Side-chain replacements in a minibinder against a Bacillus mycoides DUF3990 protein

The target was a DUF3990 domain-containing protein from Bacillus mycoides.

Target sequence: MARLSEIISNTKYLDHLEISLYHGTNTYYLEYFKEHGIRRIDTEKPRDFGTGFYLTTNYWQALDYAKNYSISTYDPMVVCCFITLGDLRSFANHLLIDDYNDQWLETIVRGRCCDQDKPLHQEYDWIYGRCGDGKTYIFNRKLKECNDDHEKLLEIIQPSMLTPVQTFPHYEYDQLWVGSDEVIKKLKNTHIIYKKGVEEIEFTIPVQQ

Starting binder sequence: DFDAIDEFESKDELKDFFKKKLKDAKSDDDREFYSLVIKYIEAQQFRPGSRYLLRRLKKNVKELVASQ

The predicted pose of the binder on its target:
């Protein structure tokens, strides 16, 4: 199966071609998205690339996250949008970390540990690559062993410690993290999908003005 | 004939059309191109049954084919 990193990197895929993108959430945020559209989201919990907006090319991945993120009061919800390959390519400040390697690991350590003083969104417009949130228990344990010193963590942590099992779907999960408002402005035809009982509801949300 | 693209009712039908083109291709350039189209289709991991997303994919595939 071809990954977005391969498609972006091959200029035979022309600039006007689109890729569909998904964000898993829940209906607690329904009115927020109706009012504000897609925006960078600050979070109190560590995330792979810190402050930003997290998309995936995989609807089923987004739905799975939405189901695990939902509580009994709120239903799973998926935000869908599109972006052209040309728009992604137009941002020189981007990163492809689509392998479980040292660069991927170092970026995740920075995103999870340094969002307050060295946030990735001040350096990159977007980042695409592998997900590191499937084994946060291991990440957090190693960080605690280092007394929350992320520089010491980098001396002991290895990519293999956070790599999902190759036969599990999580190994192939991806993320397109959006760090800048300029990339958000390039997202097209944003709409929401959620279920109310047996009925699937879908409607378009406004572009941020 | 690429006009048939508009008639497909699923992503799998669209993909299978290009897999047949790949199998029947007579040049390495055609094999490379049909493989490229199949990869683009496979990268679109949307919900089965979404007519909106399928229509949008068909439009992009037609544009990709027309560019060659």
């Amino acid at each position: 199966m071809a990954r977005l990193s391969e498609i972006i990197s091959n200029t035979k895929y022309l600039d006007h071609l689109e890729i569909s993108l998904y964000h898993g959430t829940n209906t607690y945020y329904l009115e927020y998205f109706k009012e504000h559209g897609i925006r960078r989201i600050d979070t109190e919990k560590p995330r792979d690339f810190g402050t930003g907006f997290y998309l995936t090319t995989n609807y089923w991945q987004a739905l799975d996250y939405a189901k695990n993120y939902s509580i009994s009061t709120y239903d799973p919800m998926v935000v869908c949008c599109f972006i052209t390959l040309g728009d992604l390519r137009s941002f020189a400040n981007h990163l492809l970390i689509d392998d479980y390697n040292d660069q991927w690991l170092e970026t995740i350590v920075r995103g999870r540990c340094c969002d307050q003083d060295k946030p990735l969104h001040q350096e990159y417009d977007w980042i695409y690559g592998r997900c590191g949130d499937g084994k946060t228990y291991i990440f957090n344990r190693k960080l605690k062993e280092c007394n929350d010193d992320h520089e010491k963590l980098l001396e002991i942590i290895q990519p293999s410690m956070l790599t999902p099992v190759q036969t599990f779907p999580h190994y192939e999960y991806d993320q397109l993290w959006v760090g800048s408002d300029e990339v958000i402005k390039k997202l097209k035809n944003t709409h929401i999908i959620y279920k109310k009982g047996v009925e699937e509801i879908e409607f378009t949300i406004p572009v941020q003005q | 004939d690429f006009d048939a693209i508009d008639e497909f009712e699923s992503k799998d039908e669209l993909k299978d059309f290009f897999k047949k083109k790949l199998k029947d291709a007579k040049s390495d350039d055609d094999r490379e191109f049909y493989s490229l189209v199949i990869k683009y289709i496979e990268a679109q991991q949307f919900r089965p049954g979404s007519r909106y997303l399928l229509r949008r994919l068909k439009k992009n595939v037609k544009e990709l084919v027309a560019s060659q």

All structures and effects on binding described here were computed, and none was tested experimentally.

The first mutant combined F46L and N60I, and was predicted to bind far more loosely than the starting binder, the initial working design. N60, in the binder's fourth helix, had hydrogen-bonded to the side chain and backbone of target E18. Isoleucine still rested against E18, but its hydrocarbon side chain could form no such bonds. Binder loop position 46 only grazed the target with either residue, making N60I the likelier cause.

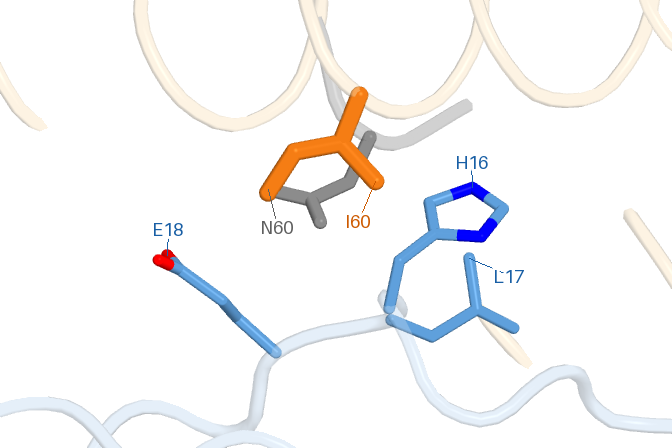
N60I near target H16, L17 and E18, with the old side chain gray, the new one orange and target residues blue. Here and below, any dashes link polar atoms that lie close in one sampled model; the text goes by what most predictions agree on, which may be fewer bonds.

The estimate for Q45R with Y52V was that binding stayed about the same, so the working design stood. In the binder's loop, arginine preserved the backbone hydrogen bond to target Y59, traded a bond to target N58 for one to T57, and added a salt bridge to target D174. In the fourth helix, the small valine lost the tyrosine's packing against target F82 and H191. Gain and loss may have cancelled, or neither mattered much.

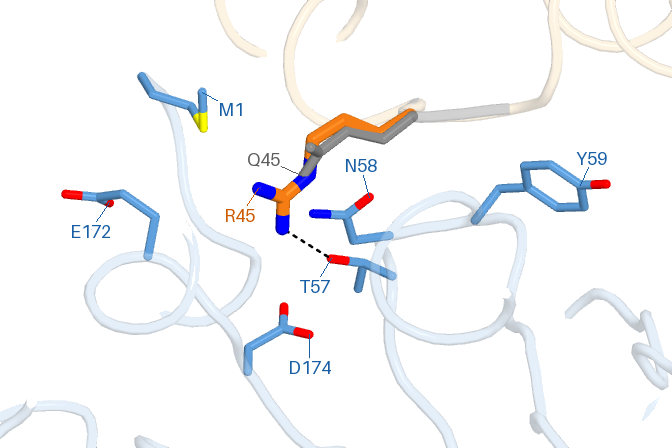
Q45R with target M1, T57, N58, Y59, E172 and D174.

Versus the working design, the Q44M, N60Q and E63M mutant was probably an equally good binder, and it was not kept. M44 exchanged a hydrogen bond to the backbone of target S20 for packing on target I19, while M63 lay against target H16 as glutamate had. Q60 lost the bond to the side chain of target E18 but retained the one to its backbone, suggesting that a longer amide could do much of asparagine's job.

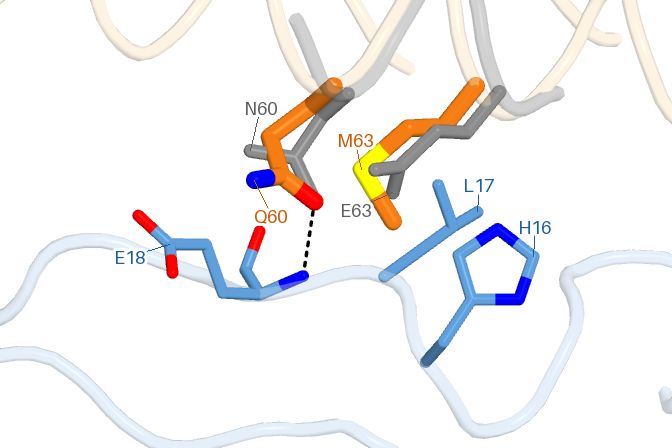
N60Q and E63M beside target H16, L17 and E18.

With Y40P and A43R in its third helix, the binder was expected to hold the target more loosely. Proline still touched target Y13 and L17, but lacked the hydroxyl with which tyrosine had bonded to the backbone of target E18. Proline also tends to distort helices. R43 gained a hydrogen bond to target T57 and a salt bridge to D174, which apparently did not compensate.

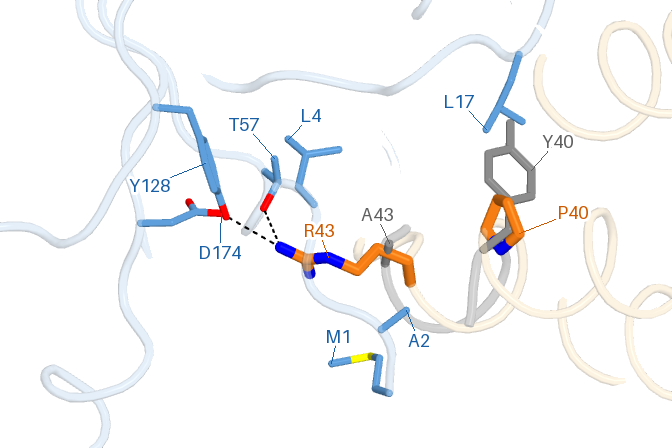
A43R and Y40P among target M1, A2, L4, L17, T57, Y128 and D174.

Modeling suggested that L36H, F46Y and N60S together weakened binding greatly. H36, in the third helix, kept leucine's contacts with target K12 and Y13 and added a hydrogen bond to target N10, while position 46 stayed peripheral. The clear loss was at 60, where serine, polar but short, hardly reached target E18. Polarity alone therefore seemed insufficient there.

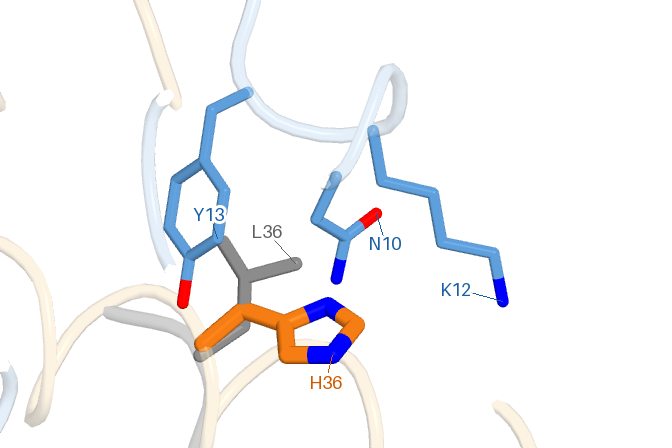
L36H beside target N10, K12 and Y13.

Against the working design, the L36Q and R56Y mutant was probably a much weaker binder. Q36 bonded to target N10 but lost the packing on target K12 and the backbone bond to Y13. In the fourth helix, R56 had formed a salt bridge with target E18 and a hydrogen bond with target N189. Tyrosine still bonded to E18 and packed on target F82, but gave up the charge pairing and N189. Either replacement could have contributed.

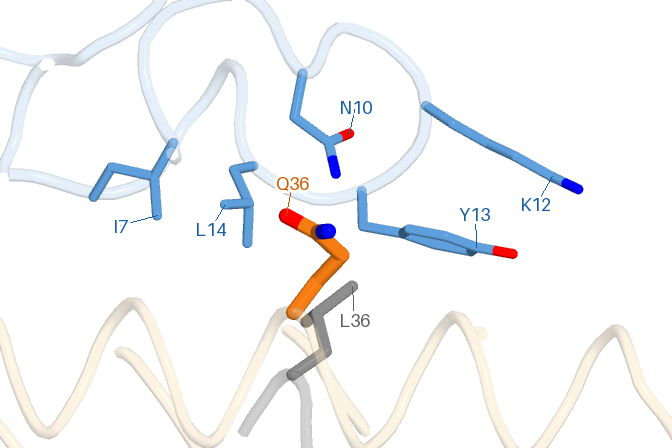
L36Q with target I7, N10, K12, Y13 and L14.

Once L36A and E63K were introduced, the binder was predicted to bind more tightly, and this mutant became the working design. A36 touched only target Y13, and K63 largely withdrew from target H16. However, binder E32 and F33 now packed on Y13, and E32 also hydrogen-bonded to it. The smaller alanine may have let the third helix settle around that ring, although its effect was not separated from that of E63K.

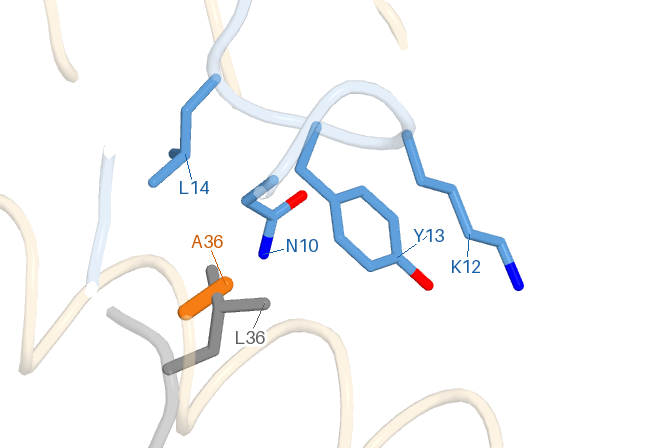
L36A with target N10, K12, Y13 and L14.

The calculations indicated that L53R with L64I, both in the fourth helix, weakened binding. L53 had packed between the target's aromatic Y22 and F82. Arginine kept Y22, reached target C80 and bonded to target H191, but left F82 and brought a charge into a largely nonpolar patch. I64 retained target L17 while losing Y13. Binder Q44 also lost its bonds to target S20, so the cost may have been spread across several sites.

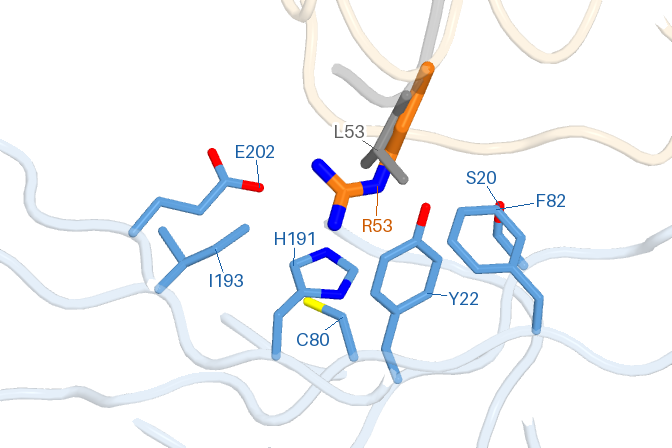
L53R among target S20, Y22, C80, F82, H191, I193 and E202.

Compared with the working design, the Y40I, Q44S and N60H mutant was likely a far weaker binder. Its placement on the target was too uncertain to read new contacts. The original binder residues had all formed hydrogen bonds along one short target segment, Y40 and N60 to E18 and Q44 to S20. Changing them together plausibly removed what aligned the binder.

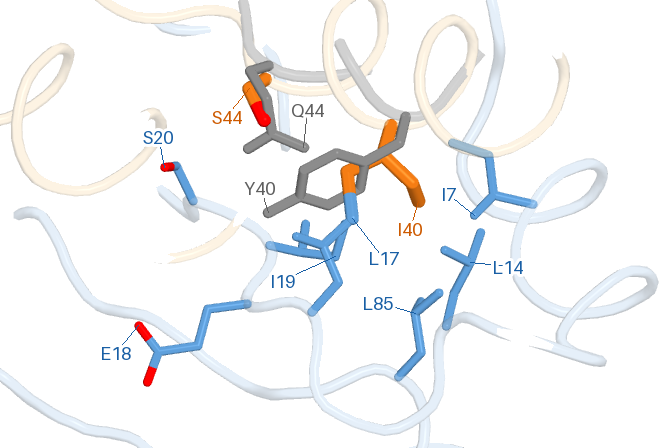
Y40I and Q44S with target I7, L14, L17, E18, I19, S20 and L85.

With F33M and K39R in the third helix, the binder was expected to bind about as before, and the working design was retained. Methionine packed on target Y13 as phenylalanine had, so a ring seemed dispensable at 33. R39 stayed against target A2 and added a salt bridge to target E6, while binder E42 lost its hold on target M1 and A2. The extra charge pair brought no evident net benefit.

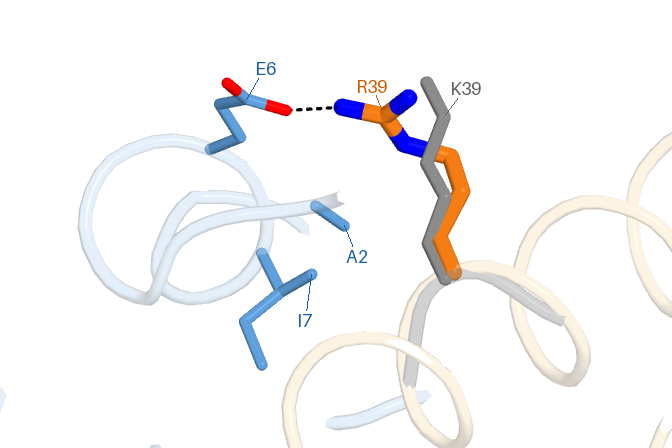
K39R beside target A2, E6 and I7.

The prediction for E32L, F46Y and N60V was a large loss of binding, with no reliable arrangement of the complex. Leucine could not reproduce the salt bridge from binder E32 to target K12, nor its hydrogen bond to target Y13. Valine at 60, like isoleucine earlier, had no polar group to offer target E18. Both were plausible causes, but the contacts could not distinguish them.

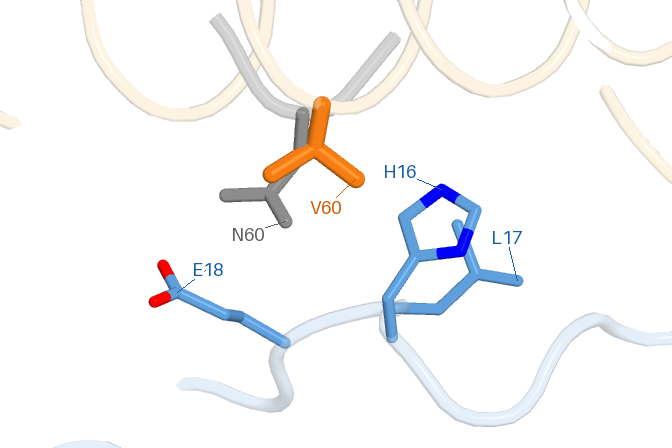
N60V near target H16, L17 and E18.

Relative to the working design, the K39R, Y40A and N60Y mutant probably bound much more weakly. R39 again paired with target E6. A40 still touched target L14 and L17, and the bulky Y60 lay against target H16 and L17, but neither hydrogen-bonded to target E18. Since K39R had been tolerated in another combination, the losses at 40 and 60 were the stronger suspects.

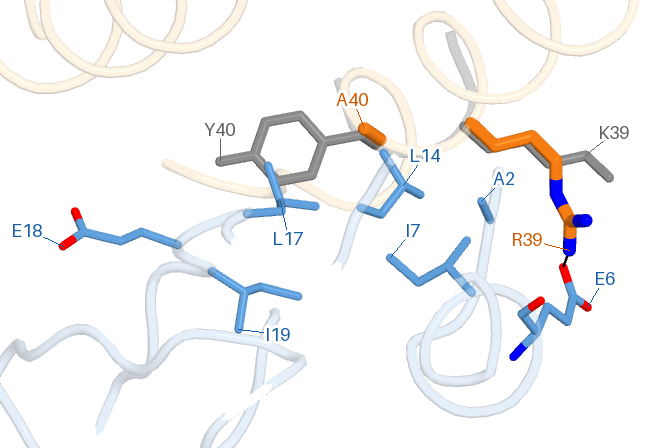
Y40A and K39R with target A2, E6, I7, L14, L17, E18 and I19.

Once it carried E32Q, E42I and R56A, the binder was predicted to bind far more loosely, and no trustworthy binding position emerged. Glutamine removed the charge that had paired with target K12. Isoleucine replaced a third-helix glutamate that had bonded to the backbone of target A2. Alanine was too small and nonpolar to take over arginine's links to target E18, F82 and N189. The individual costs remained unknown.

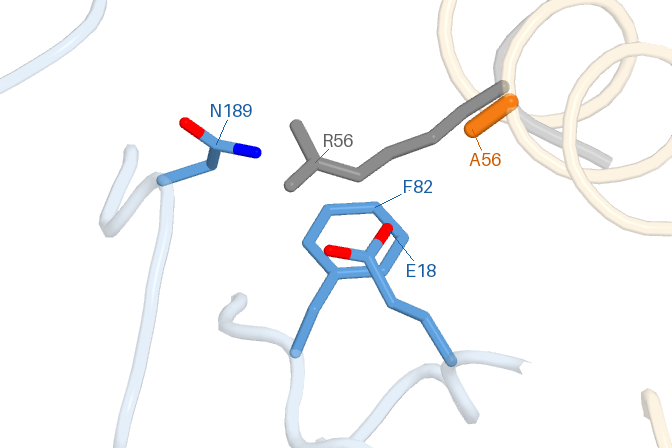
R56A with target E18, F82 and N189.

By the modeled estimate, K39Y, Y52M and R56Y weakened binding sharply. Y39 only brushed target A2 and I7, and M52 kept target H191 while exchanging F82 for E202. Y56 again hydrogen-bonded to target E18 but lacked the salt bridge and the link to target N189. This repeated pattern pointed toward R56Y, especially as losing the tyrosine at 52 had been tolerated earlier.

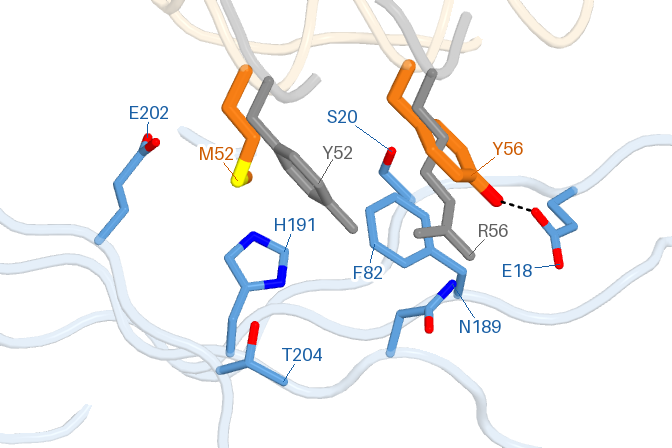
R56Y and Y52M among target E18, S20, F82, N189, H191, E202 and T204.

Versus the working design, the Y40M, L53W and R56Y mutant was probably much weaker, and its docking was too uncertain to interpret. From chemistry alone, methionine could not supply the hydrogen bond to the backbone of target E18, and tyrosine could not supply a positive charge for its side chain. Tryptophan might also have crowded target Y22 and F82, where leucine had fitted.

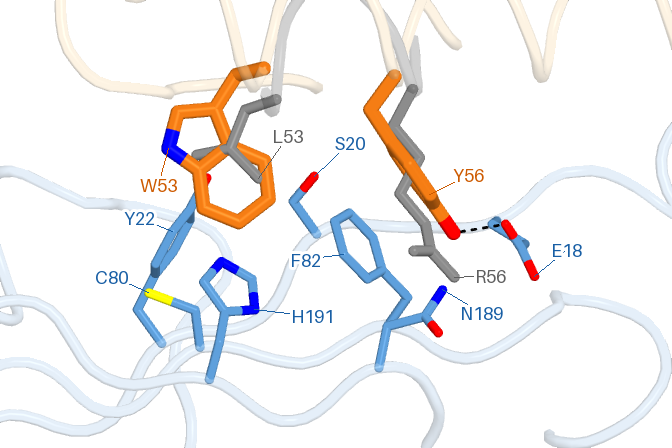
R56Y and L53W with target E18, S20, Y22, C80, F82, N189 and H191.

With Q44N, R47P and L64A in place, the binder was predicted to bind more tightly, and this mutant became the working design. The shorter N44 preserved the hydrogen bonds to target S20. P47 gave up a salt bridge to target E200 but still packed on target Y59 and W60, where its ring may have suited the aromatic surface and stiffened the binder's loop. A64 kept target L17 while losing Y13. Elsewhere, binder A36, A43 and N60 gained packing on target L14, I7 and L17, respectively. This suggested a closer overall fit, though no single replacement could be credited.

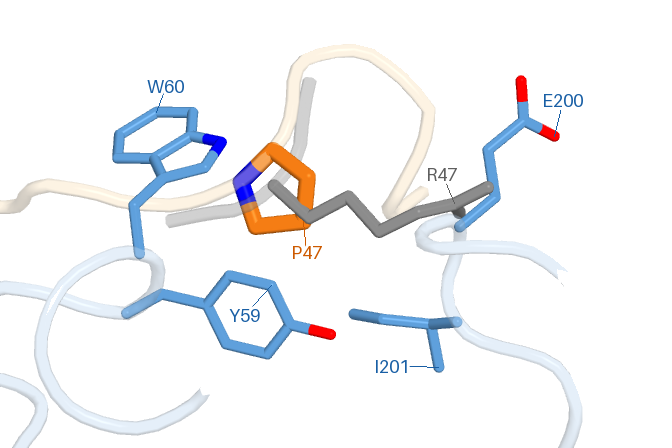
R47P beside target Y59, W60, E200 and I201.

The models indicated that Y40M, E42K and R56D weakened binding greatly, leaving no dependable picture of the complex. Methionine again lacked the hydroxyl for target E18, and lysine reversed the charge of a residue that had bonded to the backbone of target A2. Aspartate put a negative charge where arginine had paired with E18, so repulsion was a reasonable, unconfirmed explanation.

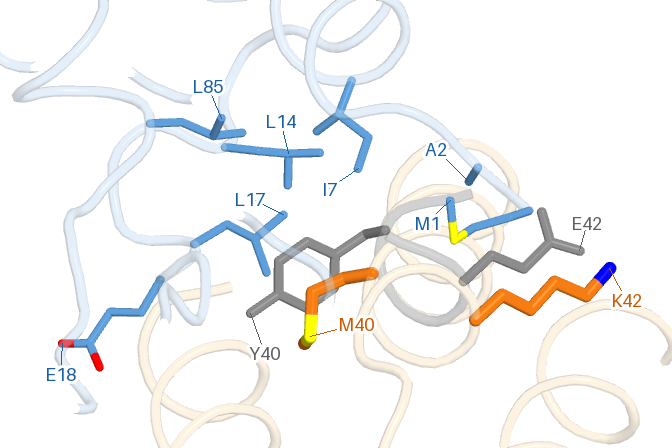
Y40M and E42K with target M1, A2, I7, L14, L17, E18 and L85.

The best design overall carried L36A, Q44N, R47P, E63K and L64A. It was predicted to bind far better than the starting binder, and its interface was modeled with confidence.

Final binder sequence: DFDAIDEFESKDELKDFFKKKLKDAKSDDDREFYSAVIKYIEANQFPPGSRYLLRRLKKNVKKAVASQ

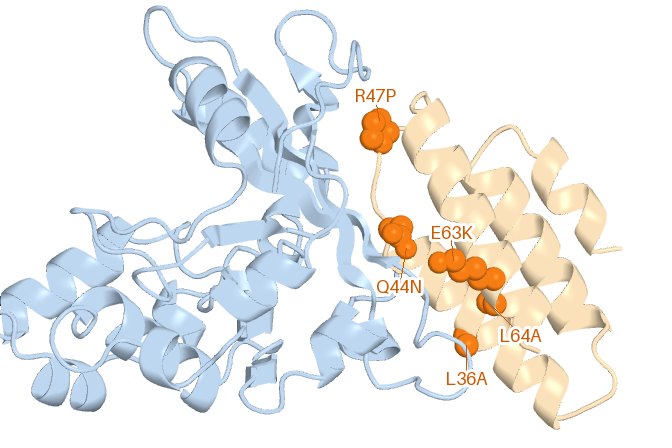
The final complex, with the target pale blue, the binder pale orange and side chains that differ from the start as orange spheres.

The predictions chiefly favored satisfying target E18 through binder positions 40, 56 and 60. That meant tyrosine at 40 to bond to its backbone, arginine at 56 to pair with its charge, and an amide at 60, where asparagine reached both backbone and side chain and glutamine seemed tolerable. Every mutant that replaced Y40 or R56, or put a non-amide at 60, was predicted to bind more weakly, although each also carried other replacements.

Around that center, the models favored glutamate at binder position 32 for target K12 and Y13, and at 42 for the backbone of target A2. They also favored asparagine at 44 for target S20, proline at 47 against target Y59 and W60, leucine at 53 between target Y22 and F82, and small alanines at 36 and 64 facing the target's Y13 to L17 stretch. Binder positions 33, 39, 45, 52 and 63 appeared more permissive. New salt bridges to target E6 or D174 never accompanied a predicted gain, so the predictions argued against sacrificing the bonds to E18 for peripheral charge pairs or extra hydrophobic contact.